Antibody Fv variants against a RidA family protein

The target was a RidA family protein: MIERIDPPAPGGPPYSGVVVAGPLVFVAGQVGSDPRTGAVPSGVKAQTQVVLSNIEAKLKKAGCGLKDVVKSTVFLADIRGFEEMNEVYRAAFAPHFPARSTIEARLARPEFLVEIEVIAYRPEGPGRT

The starting Fv, numbered sequentially along each chain, was: VH: QVQLVQSGAEVKKPGSSVKVSCKASGYTLTYDPISWVRQAPGQGLEYLGIIIDVLGKINYNEKFKGRVTITADKSTSTAYMELSSLRSEDTAVYYCARTNVLPYLGGEDSNVWGQGTMVTVSS VL: DVVMTQSPLSLPVTLGQPASISCRSSQSLYDGNGNTVLYWFQQRPGQSPRRLIYEASNRDSGVPDRFSGSGSGTDFTLKISRVEAEDVGVYYCMQTLQMPQTFGQGTKLEIK

Predicted structure:
Amino acid sequence: MIERIDPPAPGGPPYSGVVVAGPLVFVAGQVGSDPRTGAVPSGVKAQTQVVLSNIEAKLKKAGCGLKDVVKSTVFLADIRGFEEMNEVYRAAFAPHFPARSTIEARLARPEFLVEIEVIAYRPEGPGRT
Amino acid sequence: QVQLVQSGAEVKKPGSSVKVSCKASGYTLTYDPISWVRQAPGQGLEYLGIIIDVLGKINYNEKFKGRVTITADKSTSTAYMELSSLRSEDTAVYYCARTNVLPYLGGEDSNVWGQGTMVTVSS
Amino acid sequence: DVVMTQSPLSLPVTLGQPASISCRSSQSLYDGNGNTVLYWFQQRPGQSPRRLIYEASNRDSGVPDRFSGSGSGTDFTLKISRVEAEDVGVYYCMQTLQMPQTFGQGTKLEIK
Repeated sequence: MIERIDPPAPGGPPYSGVVVAGPLVFVAGQVGSDPRTGAVPSGVKAQTQVVLSNIEAKLKKAGCGLKDVVKSTVFLADIRGFEEMNEVYRAAFAPHFPARSTIEARLARPEFLVEIEVIAYRPEGPGRT
Repeated sequence: QVQLVQSGAEVKKPGSSVKVSCKASGYTLTYDPISWVRQAPGQGLEYLGIIIDVLGKINYNEKFKGRVTITADKSTSTAYMELSSLRSEDTAVYYCARTNVLPYLGGEDSNVWGQGTMVTVSS
Repeated sequence: DVVMTQSPLSLPVTLGQPASISCRSSQSLYDGNGNTVLYWFQQRPGQSPRRLIYEASNRDSGVPDRFSGSGSGTDFTLKISRVEAEDVGVYYCMQTLQMPQTFGQGTKLEIK
């Protein structure tokens, strides 16, 4: 069974914020823009905090949390920001670290320094309501 | 519970400046942006600007033509908004508001407003 | 700037009856993170604004379930299923797609 949470409005960007497929929860790549203010903070640390907050908010819509993440992919605008990203990342996921890929890539807008997408596993699987 | 406490009401003359403070009790302002919004008597809400982080990233509403200066003092957990070259139409209640970005704490509503500061500009 | 337009601007309602407030934006409020960045605020007489609804349809903690938000793209609605005396005040929609954040003009809800 496939459920789409936060699907785009007609004419909006062509992706859903969250897709649930059986026990798996896919969260679209999140950037360091805070939806509550529109703000993009300075620096990799602060943006990583916003990204992880955005991911957690979307996981909650699917009934799970950061502890349920099994795979993450981290995109850094500049790989020299790896240790700063990793400091925040470690604090957020400990002690249940997902499998991870981290790469350097140009992001959709120059002010974005980090983007993260995740896949989570819900403990109850497809038999949940 | 986090609260925002603003400085008291002020009466000012045209051409002067006002500086309103907004103290956040119970936490630092390092990653929690502070917005400034005003409301003229009988009117709607209008953004003045936002201090996004204490490292100095700020976004101003250009409508105010550089008359607004927003700052923060990390050591006292206090944000400030200064409006210069005051005019009678600047008479309003000025609010600070906080949007709490706590990436892994979950749960709580983070939209908190100060009590408002009435600024009256009269000749 | 994104322009937010509310209707009606004045809304007299009989106690116990439903109320509906419309908000239209000058552009789609669907952001790059997959959020609809439309928010509803209530301002009771003499008080600071209070957020009721975040991301178009989600009630904030402590907001009664008689309040609901709906809509997408550019068209949004706040509904109150049964108006109570404590609901008197001004209601604002607000967007965070682009800075500066902008508010609708406000809808003053009054009891007939």

All structures and effects described here were computed, not measured by experiment.

The first mutant combined heavy-chain P103S with light-chain N58Y. Pro103 had grazed target Ser53 and Glu56, while Asn58 had no lasting contact. Introduced into this binder, the pair was a predicted improvement for binding, and the mutant became the template for further edits. Ser103 remained peripheral, but Tyr58 hydrogen-bonded to target Asp6 and lay against Asp6 and Lys61. The longer reach of tyrosine may have helped, although neither edit was tested alone.

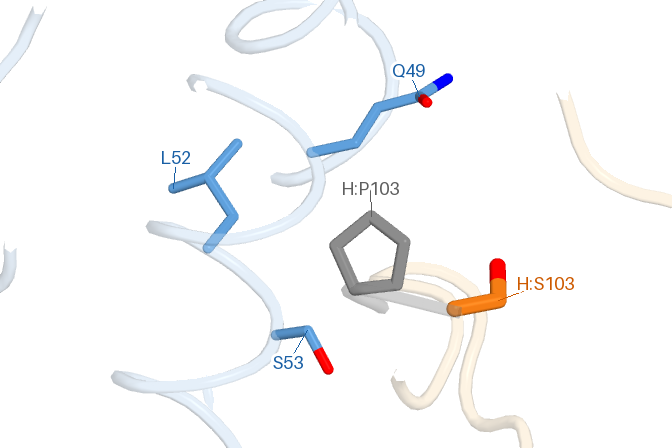
Heavy-chain P103S, with the old side chain in gray, the new one in orange, and target Gln49, Leu52 and Ser53 in blue. Throughout, dashed lines are the polar contacts of just the one model drawn; some don't hold up in repeat predictions, and the text doesn't count them.

Heavy-chain S103Y and G106S replaced that lightly engaged serine and a glycine that made no regular contact. Per the model, they probably impaired recognition of the target severely, and the template was kept. Tyr103 leaned on target Glu56 and Ala57, while light-chain Tyr30 lost its hydrogen bonds to the backbone of target Asp6 and Tyr15. Accommodating the ring may have shifted the Fv.

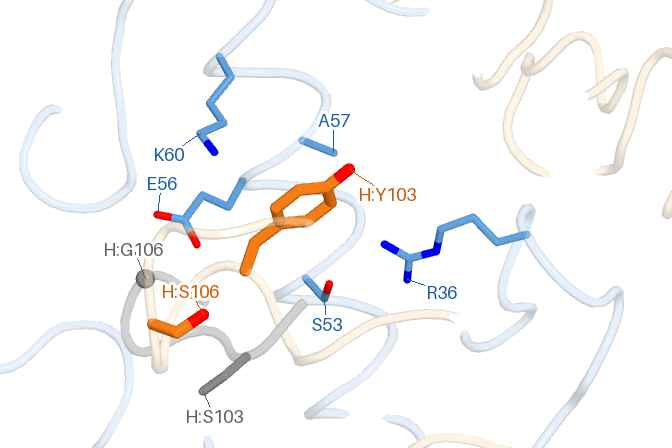
Heavy-chain S103Y and G106S with target Arg36, Ser53, Glu56, Ala57 and Lys60.

Heavy-chain I52P came with light-chain T96D. Ile52 had rested on target Ala39 and Pro41, and Thr96 had hydrogen-bonded to the backbone of target Pro35 while touching Arg36 and Thr37. Owing to these edits, the modelled complex weakened greatly, and both were dropped. The mutant could not be placed reliably, so its contacts were unknown. A charged aspartate cannot donate threonine's hydrogen bond, and proline may have distorted CDR-H2.

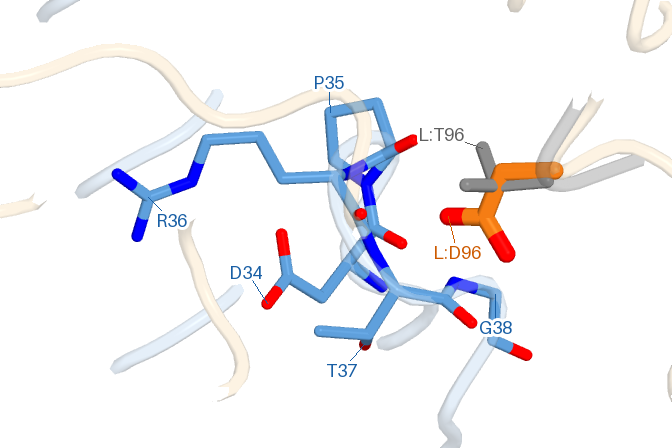
Light-chain T96D, overlaid on the template's pose, with target Asp34 through Gly38.

Heavy-chain D109Y and light-chain Y58A changed an aspartate salt-bridged to target Arg36 and the tyrosine that met target Asp6 and Lys61. Once they were introduced, the Fv became a much weaker binder in the prediction, so neither was retained. Tyr109 still touched target Arg36 but offered no opposing charge, and Ala58 fell out of contact. Either loss could have explained the result.

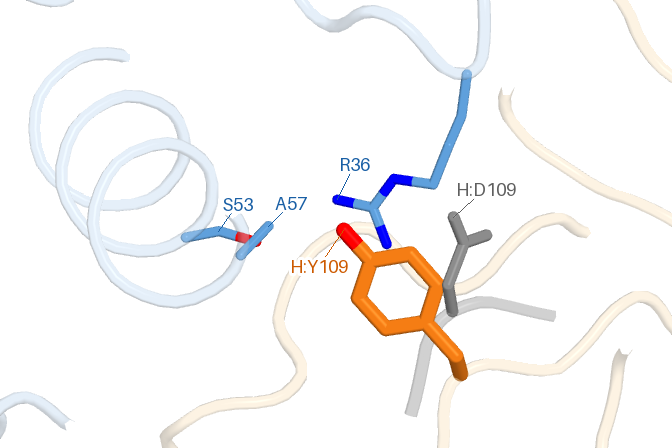
Heavy-chain D109Y with target Arg36, Ser53 and Ala57.

The next mutant carried heavy-chain T30D, D53E, T99D and S110G. Thr30 had brushed target Gln49, Asp53 had hydrogen-bonded to target Ser42, Thr99 had lain against target Arg36 and Thr37, and Ser110 had no consistent partner. Versus the template, this variant was predicted to be much the weaker binder and was set aside. Asp30 and Glu53 held no stable contacts, and Asp99 kept only target Arg36. The added acids may have been costly to desolvate, and glutamate perhaps fitted poorly where aspartate had bonded.

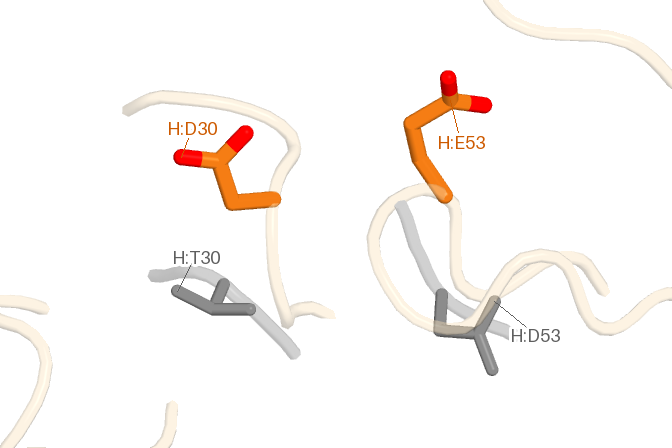
Heavy-chain D53E and T30D, with the template overlaid on the new pose and no target residue near enough to draw.

Heavy-chain P33A, K57F and S110G were combined with light-chain M99L. Pro33 had skimmed target Thr37, Lys57 had hydrogen-bonded to the backbone of target Val40, Ser110 had been unengaged, and Met99 had touched target Ala39. Introduced into this binder, the set was a computed improvement for binding and gave the new template. Phe57 covered target Ala39, Val40 and Pro41, and Leu99 met target Gly38. Heavy-chain Leu55 gained target Pro41, Ala46 and Gln49, while heavy-chain Ile52 let go of target Ala39 and Pro41. An aromatic ring plausibly suited this nonpolar patch, but the gain belonged to the edits as a group.

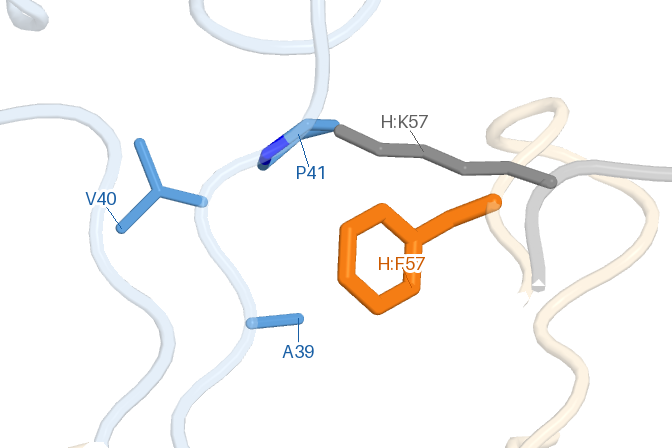
Heavy-chain K57F, with the template overlaid on the new pose, beside target Ala39, Val40 and Pro41.

Light-chain G32A and T96R altered a glycine at the edge of target Tyr15, Gly29 and Val31 and the threonine bonded to target Pro35. Per the model, they probably impaired recognition, and the template stood. Ala32 reached target Phe112, and Arg96 bonded to the backbone of target Arg36 instead of Pro35. Light-chain Asn33 lost hydrogen bonds to target Gln30 and Ser33, suggesting that the fit of CDR-L1 had been disturbed.

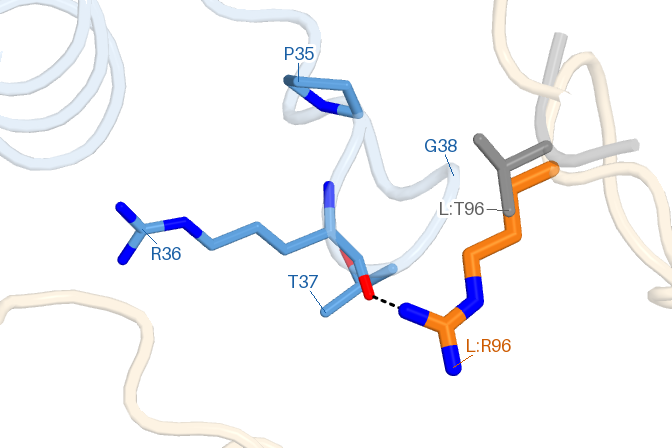
Light-chain T96R with target Pro35, Arg36, Thr37 and Gly38.

Heavy-chain I50S and L102N put polar side chains where Ile50 had touched target Thr37 and Leu102 had touched target Gln49. Owing to these edits, the predicted complex weakened sharply, and they were discarded. Ser50 only grazed target Thr37, and Asn102 sat loosely by target Glu56 and Lys60. New backbone hydrogen bonds from CDR-H3 apparently did not repay the lost nonpolar packing.

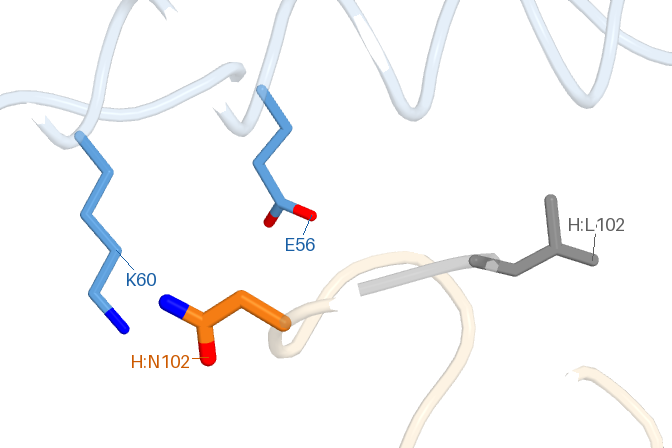
Heavy-chain L102N, with the template overlaid on the new pose, beside target Glu56 and Lys60.

Heavy-chain S103P was paired with light-chain Y39D. In this template Ser103 had hydrogen-bonded to target Glu56, and Tyr39 to the backbone of target Pro35. Once the pair was introduced, the Fv became a tighter binder in the model and took over as the template. Pro103 settled against target Arg36, heavy-chain Val101 gained target Asp34, and Asp39 had no persistent contact. Proline may have steadied CDR-H3, but the contacts did not fully explain a gain that came with both hydrogen bonds removed.

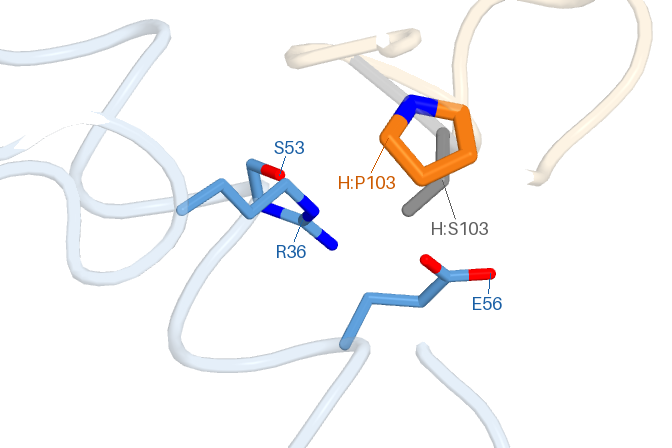
Heavy-chain S103P with target Arg36, Ser53 and Glu56.

Heavy-chain L102R came with light-chain N33W, Q98H and L99T. Leu102 had met target Gln49, and Asn33 had hydrogen-bonded to target Gln30, Val31, Ser33 and Lys58. Gln98 had brushed target Gly38, and Leu99 had covered target Gly38 and Ala39. Versus the template, this mutant was expected to be by far the weaker binder and was not kept. No dependable binding geometry emerged. Forcing tryptophan into the asparagine's polar network was a plausible cause, though not an isolated one.

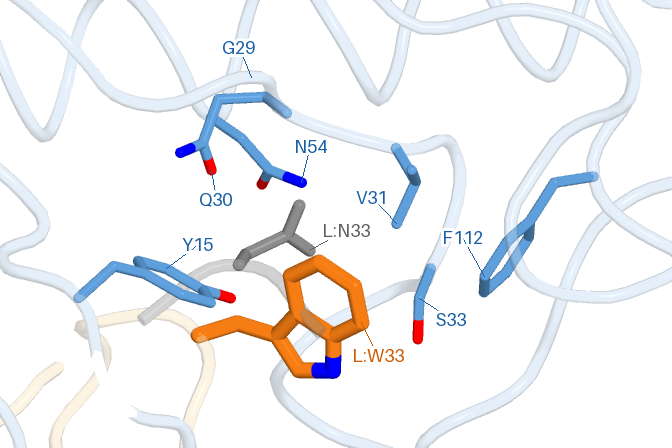
Light-chain N33W with target Tyr15, Gln30, Val31, Ser33 and Phe112.

Heavy-chain V101L and P103T were joined by light-chain V37A and Q101P. Val101 had engaged target Asp34 and Ser53, Pro103 target Arg36, and Val37 target Pro35, while Gln101 had bonded to the backbone of target Thr37. Introduced into this binder, the edits were a large predicted setback and went no further. Thr103 hydrogen-bonded to target Glu56, but Leu101 and Ala37 made only glancing contact and Pro101 disengaged. The hold on the target's Asp34 to Thr37 stretch probably loosened from several sides.

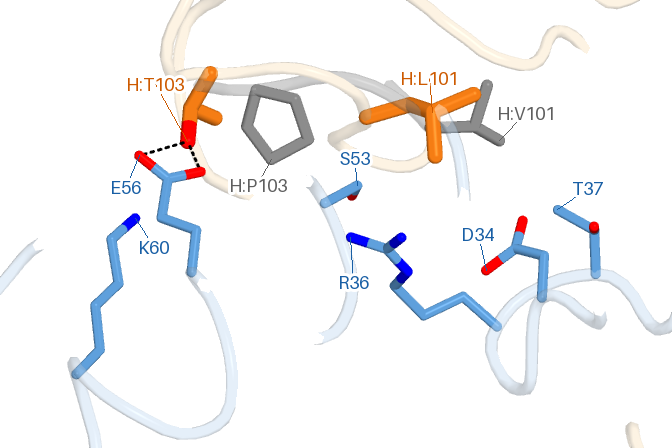
Heavy-chain V101L and P103T with target Asp34, Arg36, Thr37, Ser53 and Glu56.

Heavy-chain Y104F was tried with light-chain L99M. Tyr104 had lain among target Leu52, Ser53, Glu56, Leu66 and Ala92, and Leu99 over target Gly38 and Ala39. Per the model, the pair probably left recognition intact, and the template stayed unchanged. Both new side chains kept the same partners. Unless opposing effects cancelled, the tyrosine's hydroxyl mattered little and methionine could stand in for leucine.

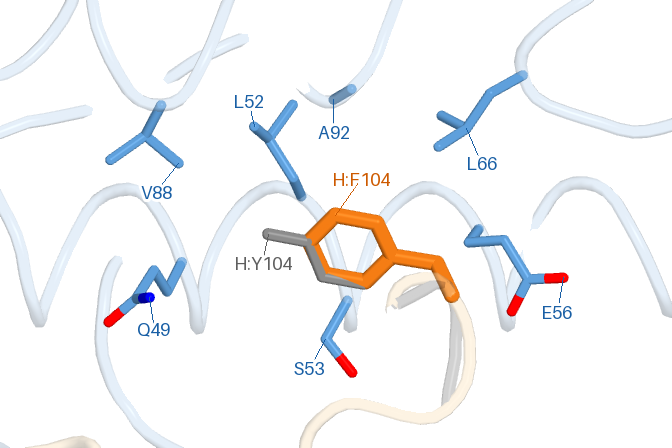
Heavy-chain Y104F with target Leu52, Ser53, Glu56, Leu66 and Ala92.

Another mutant combined heavy-chain L55G and Y104F with light-chain D31W and V37Y. Leu55 had spanned target Pro41, Ala46, Gln49 and Val50, and Tyr104 the patch around target Leu52. Asp31 had skimmed target Tyr15 and Pro35, and Val37 had rested on that proline. Owing to these edits, the computed complex weakened greatly, and none was adopted. Its arrangement was too uncertain to assign contacts. Since Y104F had appeared tolerable, the missing leucine or the added bulk in CDR-L1 seemed likelier causes.

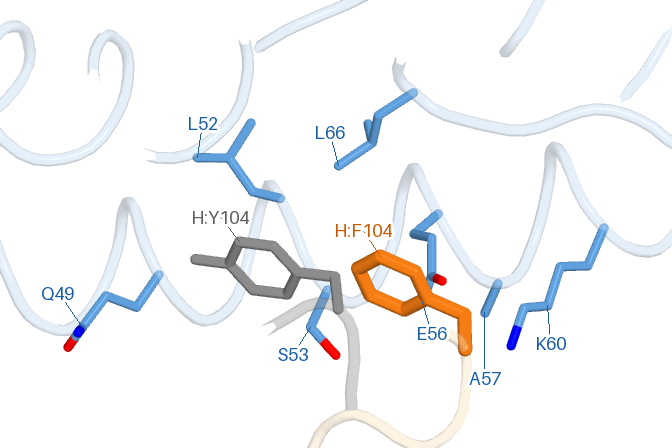
Heavy-chain Y104F, overlaid on the template's pose, with target Leu52, Ser53, Glu56 and Leu66.

Heavy-chain P103N and light-chain T96V replaced the proline on target Arg36 and the threonine hydrogen-bonded to target Pro35 and Gly38. Once they were introduced, the Fv became a weaker binder by prediction, and the template remained. Val96 still touched target Arg36 and Thr37 but made neither hydrogen bond, and Asn103 had only marginal contacts. Valine matches threonine's shape without its hydroxyl, so that group may have mattered, as may the proline ring.

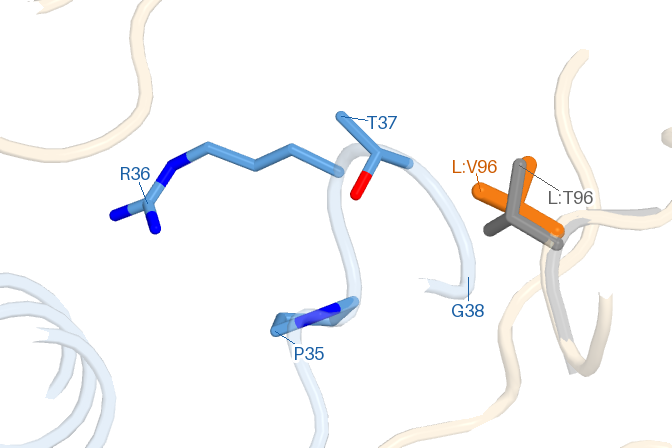
Light-chain T96V with target Pro35, Arg36, Thr37 and Gly38.

Heavy-chain L55M and light-chain D31F changed the leucine on target Pro41, Ala46, Gln49 and Val50 and the aspartate bordering target Tyr15 and Pro35. Versus the template, this variant was modelled as much the weaker binder and was left behind. Met55 lost target Gln49. Phe31 reached target Val31, Ser33 and Phe112, but light-chain Tyr30 gave up target Ala9 and Gly12. The new ring may have won its contacts by displacing its own loop.

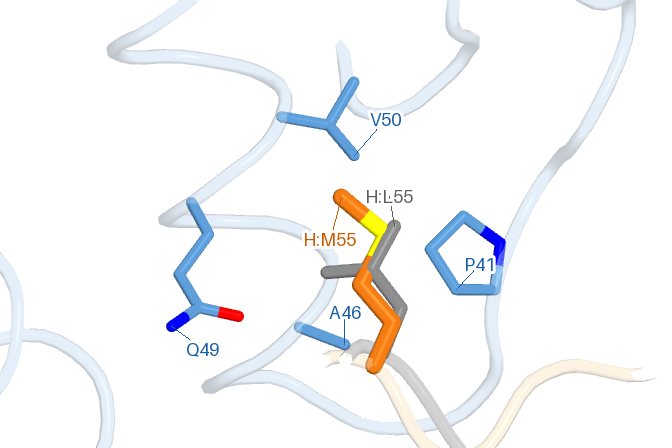
Heavy-chain L55M with target Pro41, Ala46, Gln49 and Val50.

Heavy-chain L55V and light-chain L99I put beta-branched residues in place of that same leucine and the one over target Gly38 and Ala39. Introduced into this binder, they were a predicted setback and were not carried forward. Ile99 kept its partners, whereas Val55 held target Pro41 and Ala46 but lost Gln49 and Val50. Valine was probably too short to span the patch.

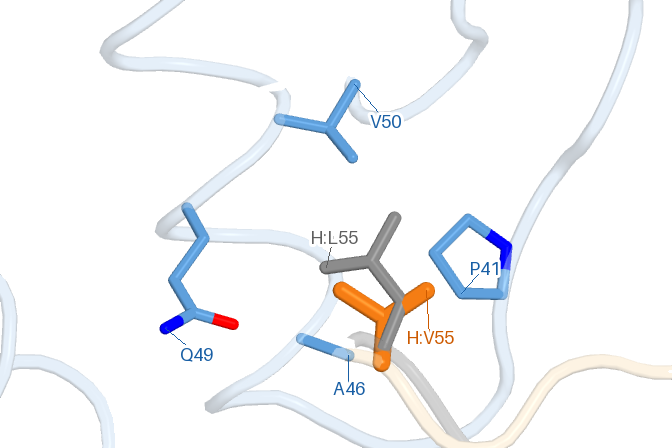
Heavy-chain L55V with target Pro41, Ala46, Gln49 and Val50.

The best design overall was the template made by heavy-chain S103P and light-chain Y39D, and it was predicted to bind far better than the start. With heavy-chain Pro103 restored, it differed from the start by heavy-chain P33A, K57F and S110G and light-chain Y39D, N58Y and M99L.

Its sequence was: VH: QVQLVQSGAEVKKPGSSVKVSCKASGYTLTYDAISWVRQAPGQGLEYLGIIIDVLGFINYNEKFKGRVTITADKSTSTAYMELSSLRSEDTAVYYCARTNVLPYLGGEDGNVWGQGTMVTVSS VL: DVVMTQSPLSLPVTLGQPASISCRSSQSLYDGNGNTVLDWFQQRPGQSPRRLIYEASYRDSGVPDRFSGSGSGTDFTLKISRVEAEDVGVYYCMQTLQLPQTFGQGTKLEIK

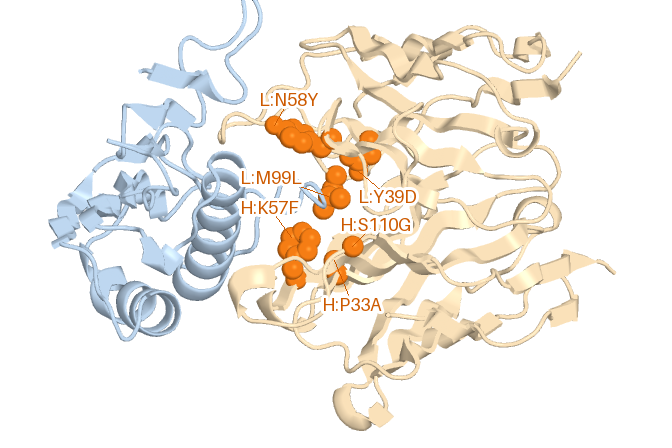
The whole final complex, with the target in pale blue, the binder in pale orange and side chains that differ from the start as orange spheres.

The predictions favored a close fit around the target loop from Asp34 to Pro41, although every lesson rested on edits made in groups. Heavy-chain Ile50, Val101 and Pro103 and light-chain Val37 and Leu99 supplied nonpolar packing, while light-chain Thr96 and Gln101 offered hydrogen-bond donors to the loop's backbone. The patch around target Pro41 suited an aromatic ring at heavy-chain 57 and leucine at heavy-chain 55. On the target's helices, the preferred designs had leucine at heavy-chain 102 and tyrosine or phenylalanine at heavy-chain 104. The more polar side of the site suited a compact, hydrogen-bonding asparagine at light-chain 33, tyrosines at light-chain 30 and 58, and light-chain Glu55 opposite target Lys61.

The predictions disfavored mutants with added bulk at light-chain 31 to 33, a replacement for light-chain Thr96 or heavy-chain Leu55, or polar residues at heavy-chain 50 and 102. New contacts from larger side chains tended not to pay when the existing hydrogen bonds of CDR-L1 were lost in exchange.